The target was a lipocalin-like domain-containing protein from Prevotellaceae.

Target sequence: MFTSCGDDDSKTDDSQSWICGKWDVSVDVTNYENNKVVEHRTDRKGTAKFERNGTLSGFEDFTKWKLTANTLTVSGSKGNVSEKTFNISTDANNQIFTFTEEIETLKTNDSTSANGKIEKKCIKVYVFRKDYTYSSNKQ

Starting minibinder: MTIKEIIEELREAYNKVIQAILEGNNDSENKEMLSMLAAIYWSLLDLEEDNDKEALKKFREAIKELRKENSEKYPGYQDFFEFLKLVEEIFEEQ

Backbone model:
Amino acid sequence: MFTSCGDDDSKTDDSQSWICGKWDVSVDVTNYENNKVVEHRTDRKGTAKFERNGTLSGFEDFTKWKLTANTLTVSGSKGNVSEKTFNISTDANNQIFTFTEEIETLKTNDSTSANGKIEKKCIKVYVFRKDYTYSSNKQ
Amino acid sequence: MTIKEIIEELREAYNKVIQAILEGNNDSENKEMLSMLAAIYWSLLDLEEDNDKEALKKFREAIKELRKENSEKYPGYQDFFEFLKLVEEIFEEQ
């Protein structure tokens, strides 16, 4: 049974170990209709944990992670196998990392508008910060 | 200048980057700046909610490090980094 996904072929394990640990997660969501912002909200998502053995918890339904340079791959979902890849950005001290997901939504007809069509788009910015409880040495 | 006023200025800067992305300037630099702005904005929301002296110190240190690391990488955002320096100075008295 092969279980060491995050500790795979090893050349990047130590250089990528900074992501291991607990992260406070938020998602900044901006919704658009016809290129106009119609909603902006910040969703707090709790704590995610990246384990050295490649296990991930607390980030949606993903159960596995792998980091290669700045490319984060997450996979393994409840009841379905899915894989997503993100290009992450982090600060010099690896206290914050972020990535962006653009989600194109349904194009629908709107009989009340002048042209009868609405294009909807969603941009999500994921923000992972070091767990303040652990960073402030609080319990 | 108050934490609420700083939050409003950051929200305006954040919306400008989103607007640039929507207008087709959706390069990696703008996406990275959007992520950076979101992180700062979220941290300021935490500060407004908690208003703890230790949290203020950590925030000031975080934006200082973020500004130092990124200001040379994104010269087109120099106005934003100058604003961050002003915010850093506002919190320095704590």

Every structure and every verdict on binding here came from computation, not experiment.

The first design carried the binder edits L22R+K58R, and the modelled interface deteriorated. L22, on helix 1, had rested against target Y32, while K58, on helix 3, had no consistent partner. The edited binder could not be placed reliably. Putting a charge where leucine had met an aromatic ring may have hurt, but the edits were not tested separately.

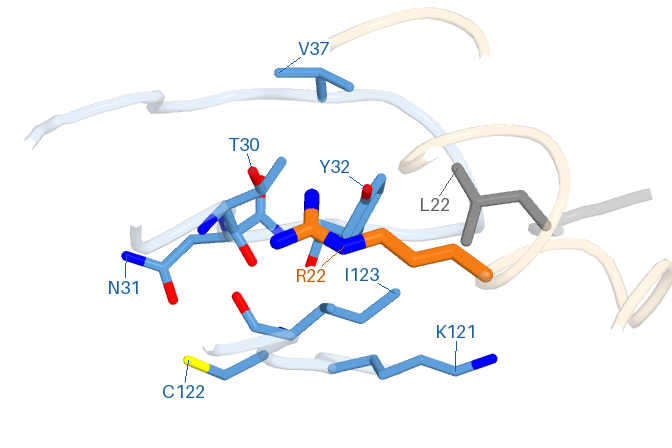
L22R overlaid on the earlier pose near target Y32, K121 and I123, with the old side chain gray, the new one orange and target residues blue. Throughout, dashed lines are the polar contacts of just the one model drawn; the description keeps to bonds found in a majority of the models.

With W42E alone, the modelled interface deteriorated. On helix 2, W42 had hydrogen-bonded to target S26 and lain against S26, R44 and R129. Glutamate might have seemed a match for those arginines, yet no dependable pose emerged, suggesting that a negative charge could not replace nonpolar contact here.

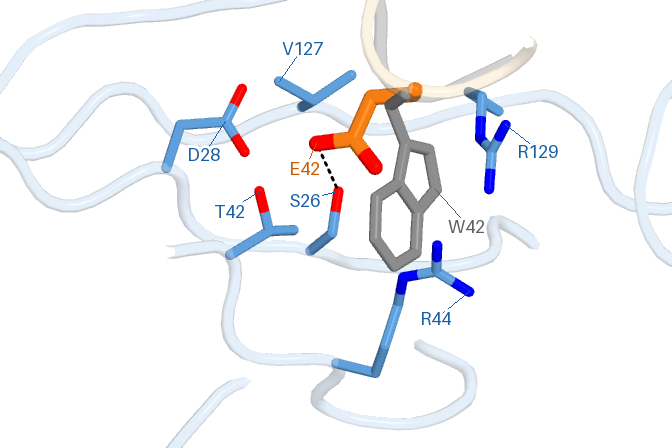
W42E among target S26, R44, V127 and R129.

The modelled interface also deteriorated under W42E+D46Q. Binder D46, one helical turn from W42, had formed salt bridges with target R44 and R129. The edits effectively moved that negative charge to position 42 without changing the binder's net charge, and its placement was again uncertain.

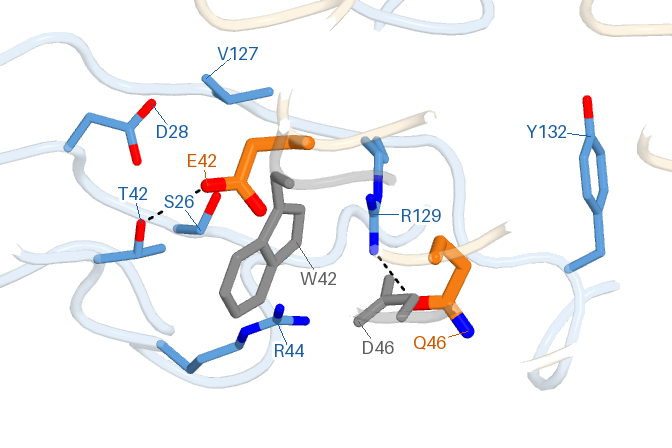
W42E+D46Q beside target S26, R44 and R129.

K58Y on its own made the modelled interface deteriorate. The helix 3 lysine had held no steady contact with the target, and the tyrosine design gave no trustworthy pose, so the contacts did not explain the loss.

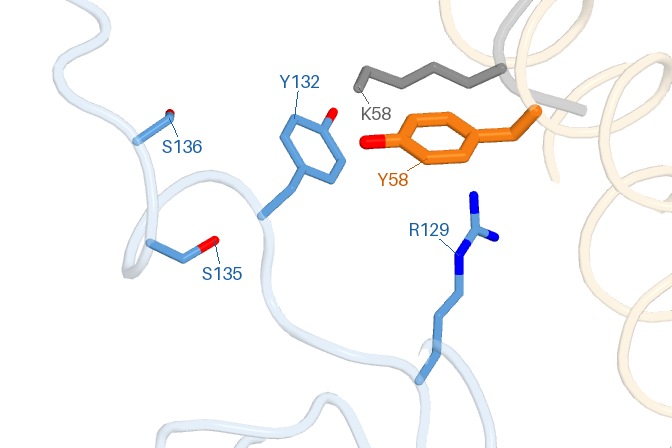
K58Y near target R129, Y132, S135 and S136.

Next came I18L+E49L, with which the modelled interface deteriorated. Binder I18, on helix 1, had packed against target T30 and Y32, and E49, on helix 2, had made a salt bridge with target R44. The new contacts could not be established. Leucine could not have kept the salt bridge, although the altered branching at position 18 may also have mattered.

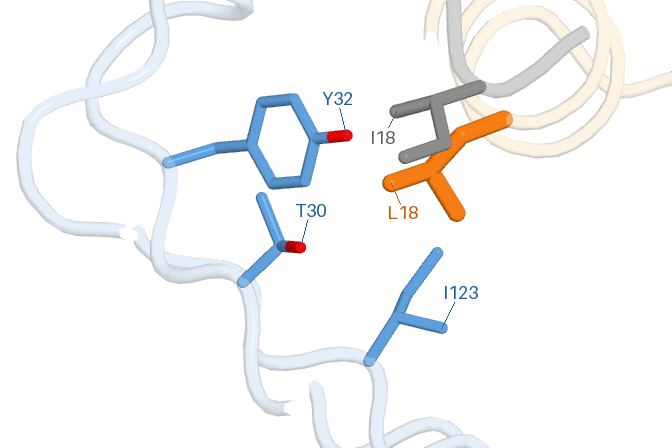
I18L with target T30, Y32 and I123.

For K31I+K58E, the modelled interface deteriorated as well. Neither lysine, on helices 2 and 3 respectively, had engaged the target consistently, and the design found no clear pose. The binder became more negative, but no contact pointed to a cause.

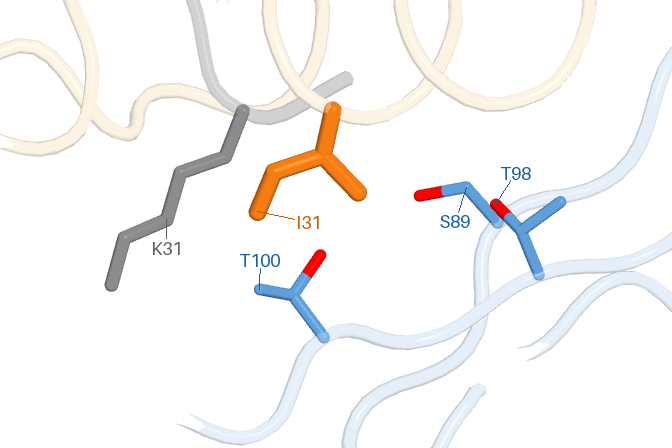
K31I near target S89, T98 and T100.

N15G+L45F led to a deterioration of the modelled interface. N15, on helix 1, had only grazed target H40, as had L45, on helix 2, target T42 and R44. Glycine tends to destabilize helices and phenylalanine needs more room than leucine, but without a reliable pose both explanations remained guesses.

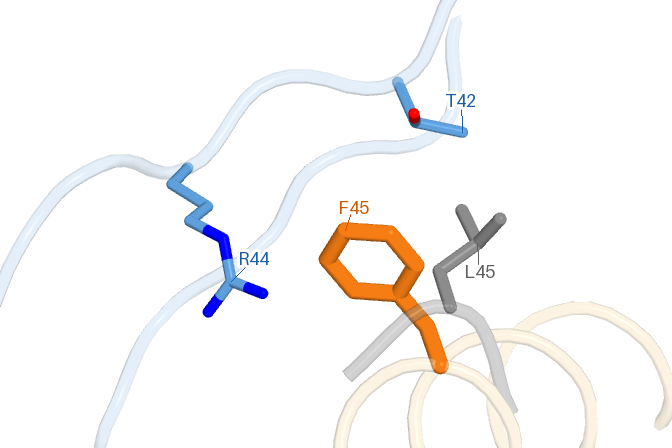
L45F beside target T42 and R44.

When S35D+E65Y was tried, the modelled interface deteriorated. Binder S35, on helix 2, had sat against target T98 and hydrogen-bonded to it, whereas E65, on helix 3, had no regular partner. Aspartate lacks serine's hydroxyl donor and is costly to bury, a plausible cause that the uncertain pose could not confirm. The starting minibinder was still the parent sequence.

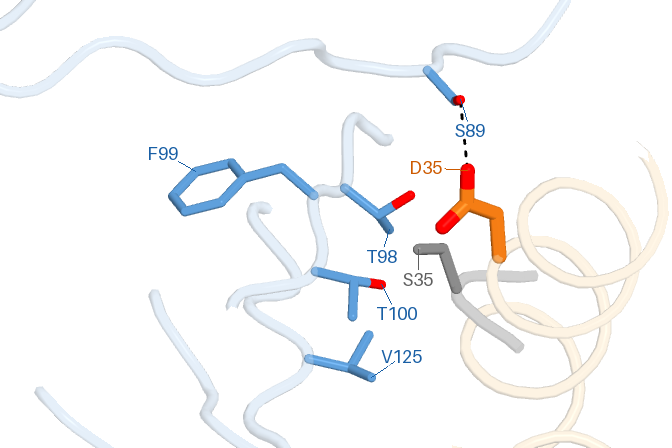
S35D among target S89, T98, T100 and V125.

The single edit E69V improved the modelled interface, and this design became the parent sequence. E69, in a binder loop, had brushed target A92, and valine made no lasting contact. Elsewhere, binder Y41 came to rest on target T42. The benefit was presumably indirect, since the new side chain's contacts did not account for it.

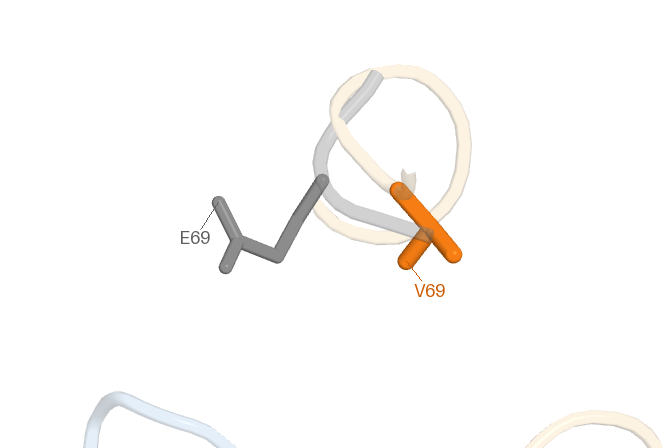
E69V, with the old binder overlaid on the new pose and no target residue close enough to draw.

With I7L+W42V+D50K, the modelled interface improved greatly, and all three edits were carried forward. In the parent sequence, W42 had spread over target S26, T42, R44, V127 and R129, with a backbone hydrogen bond to R129. The smaller valine kept the packing against S26, V127 and R129. Positions 7, on helix 1, and 50, on helix 2, had no steady target contact before or after.

Binder R11 gained a salt bridge with target D28, while binder Y41 left target T42 and binder E65 approached the similarly charged target D91. A compact nonpolar residue at 42 may have let the helices settle better on the target's strands, but no edit could be credited alone.

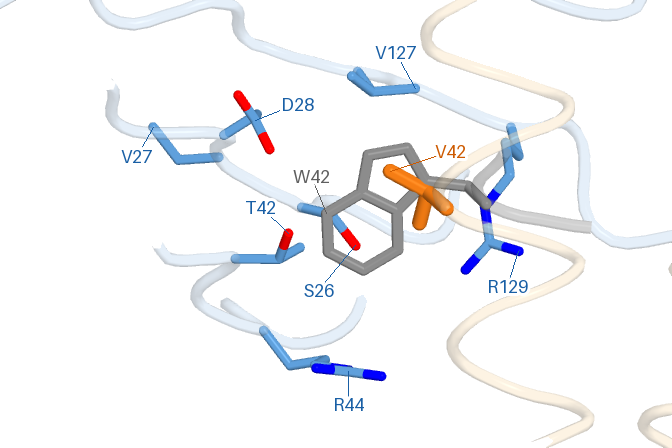
W42V among target S26, T42, R44, V127 and R129.

The modelled interface deteriorated after K31M+L34Q, both on helix 2. Position 31 still had no stable contact. L34 had packed against target V125, whereas glutamine hydrogen-bonded to target T100 instead, and the salt bridge from binder R11 to target D28 disappeared. The new polar bond apparently did not repay those losses.

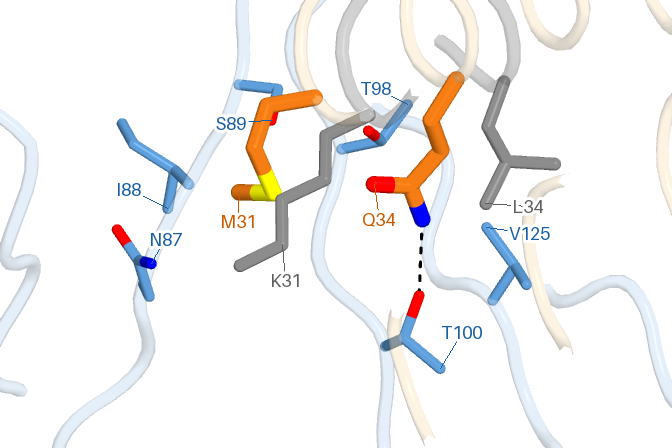
K31M+L34Q near target S89, T98, T100 and V125.

L45K+E54H left the modelled interface about the same and was not kept. L45 had by then been lying against target T42 and R44, contacts that lysine gave up. Position 54, on helix 3, merely swapped a glancing contact with target Y132 for one with T133. Binder Y41 picked up packing against target H40, which may have offset the loss.

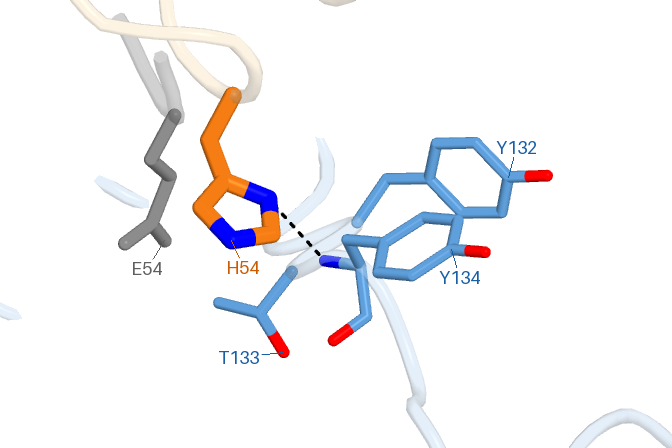
E54H beside target Y132, T133 and Y134.

N30L improved the modelled interface and entered the parent sequence. Neither side chain at this helix 2 position held on to the target. However, binder K58 now lay against target Q95 and I96, and binder E65 lost its like-charge approach to target D91, although binder K50 drew near the positive target R44. Leucine favors helices more than asparagine does, so it may have acted through the binder's own structure.

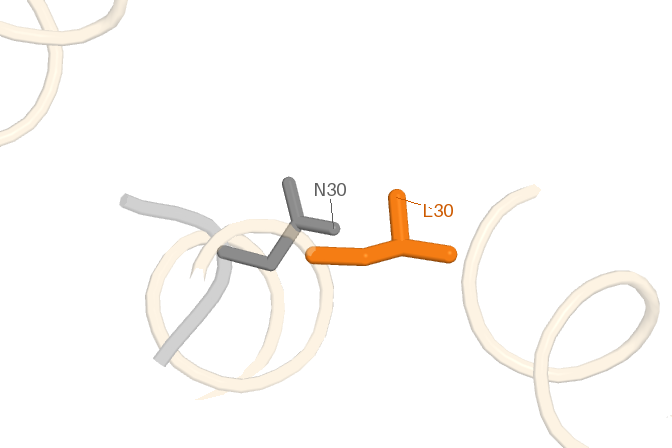
N30L, with no target residue near enough to be shown.

Under L22I, the modelled interface was essentially unchanged, and the parent sequence kept its leucine. L22 had touched target Y32, K121 and I123, while isoleucine touched Y32 and N35. Binder A38 gained contact with target D28, binder V42 lost target V127, and binder K50 moved away from target R44. These exchanges seemed to balance, with either aliphatic residue able to cover Y32.

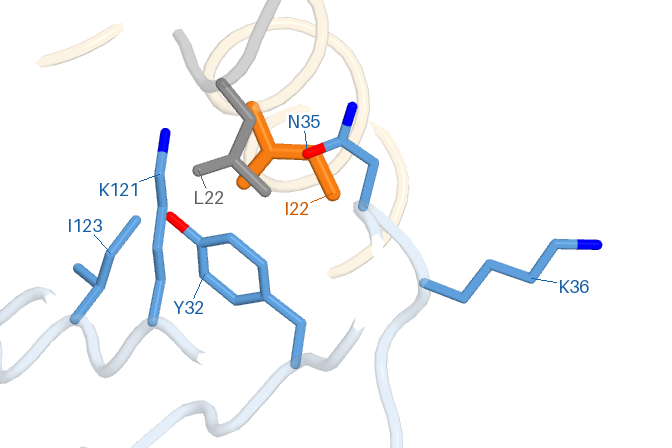
L22I among target Y32, N35, K121 and I123.

The helix 2 edits E32N+M36F improved the modelled interface and were both retained. E32 had scarcely reached target S89, whereas asparagine hydrogen-bonded to it. Phenylalanine kept methionine's packing against target S89 and T90 and extended it to D91, although binder V42 lost contact with target V127. The neutral amide, the broad ring or both may have suited this end of a target strand.

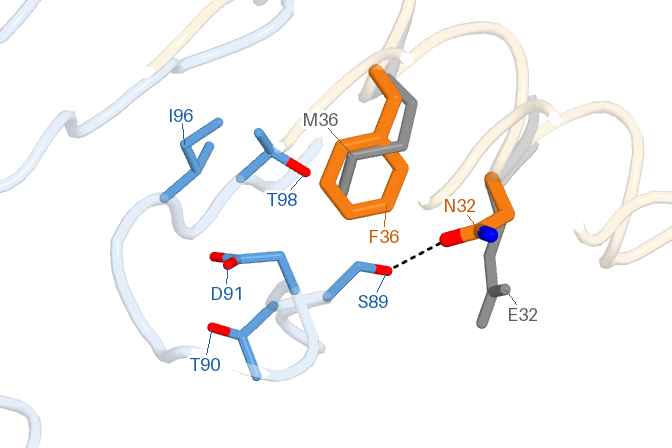
E32N+M36F beside target S89, T90 and D91.

With S43I+L45A+E65D, the modelled interface deteriorated. On helix 2, isoleucine replaced the hydrogen bond from S43 to target R129 with simple packing, and alanine lost the contact of L45 with target T42. Aspartate at 65 preserved glutamate's contact with target D91 and its hydrogen bond to the backbone of target A92. Farther off, binder S35 switched from target T98 to T100, binder L22 traded target I123 for N35, and binder A38 reached target D28. The helix 2 losses looked the likelier cause, though none was isolated.

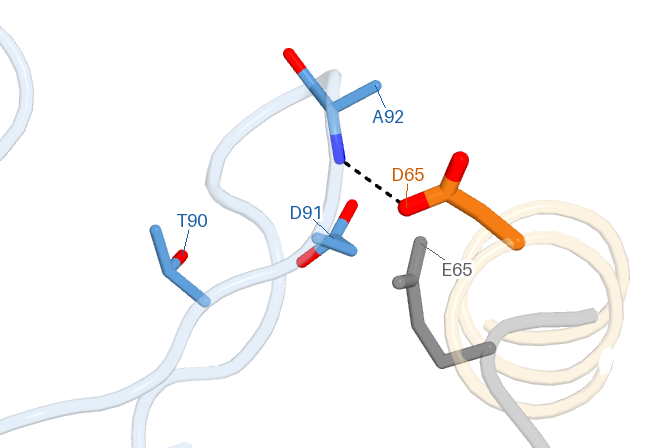
E65D near target T90, D91 and A92.

A39M caused the modelled interface to deteriorate sharply. A39, on helix 2, had sat against target I96, and methionine reached T90 and T98 as well. Binder Y14 and V42 gained contacts with target V125 and V127, respectively. However, binder I18 came off target T30, binder N32 lost its hydrogen bond to target S89, and binder S35 no longer packed against T98. The longer side chain probably acted as a wedge where the helix needed to lie close.

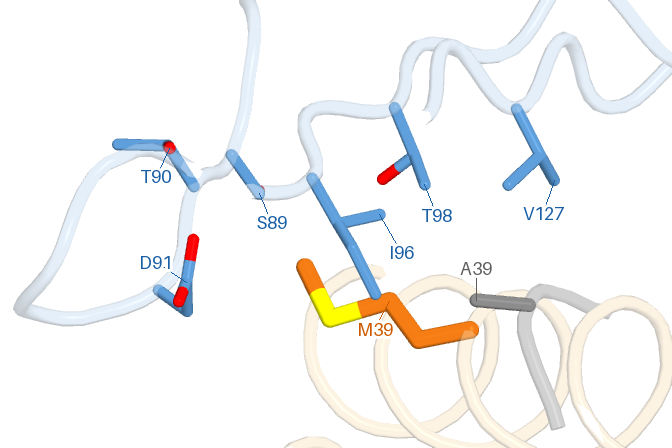
A39M among target S89, T90, I96 and T98.

The best design overall combined I7L+N30L+E32N+M36F+W42V+D50K+E69V. Its modelled interface was greatly improved over the start and was predicted with confidence.

Final sequence: MTIKEILEELREAYNKVIQAILEGNNDSELKNMLSFLAAIYVSLLDLEEKNDKEALKKFREAIKELRKVNSEKYPGYQDFFEFLKLVEEIFEEQ

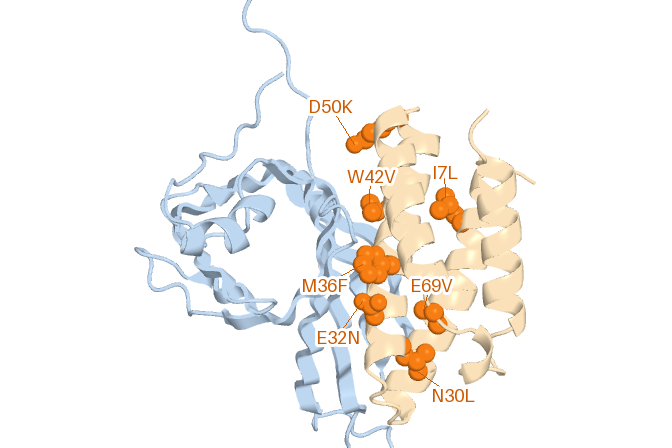
The whole final complex, with the target pale blue, the binder pale orange and side chains that differ from the start as orange spheres.

The predictions favored a binder with helix 2 lying close along the target's strands. That meant a small residue at 39 against target I96, nonpolar L34 and A38 over target V125, and a serine at 35 bonded to target T98. Compact, nonpolar V42 by target S26 and R129, an amide at 32 for target S89 and an aromatic ring at 36 were also favored, though each arrived with other edits. Farther along, binder S43 hydrogen-bonded to target R129, acidic D46 paired with target R44 and R129, and binder E49 paired with R44.

On helix 1, the favored design placed R11 and Y14 at target D28, with aliphatic residues at 18 and 22 around target Y32. Helix 3 added K58 against target Q95, I96, R129 and K130, and hydrogen bonds from E61 and E65 to the target loop at N93 and A92. Binder L30 and V69 each helped without steady target contact. The predictions argued most clearly against methionine at binder position 39, glutamate at 42 and tyrosine at 58. Less certainly, because those edits came in combinations, they disfavored charge at 22 or 35, a polar residue at 34, and hydrophobic replacements for the polar side chains that met the target's arginines.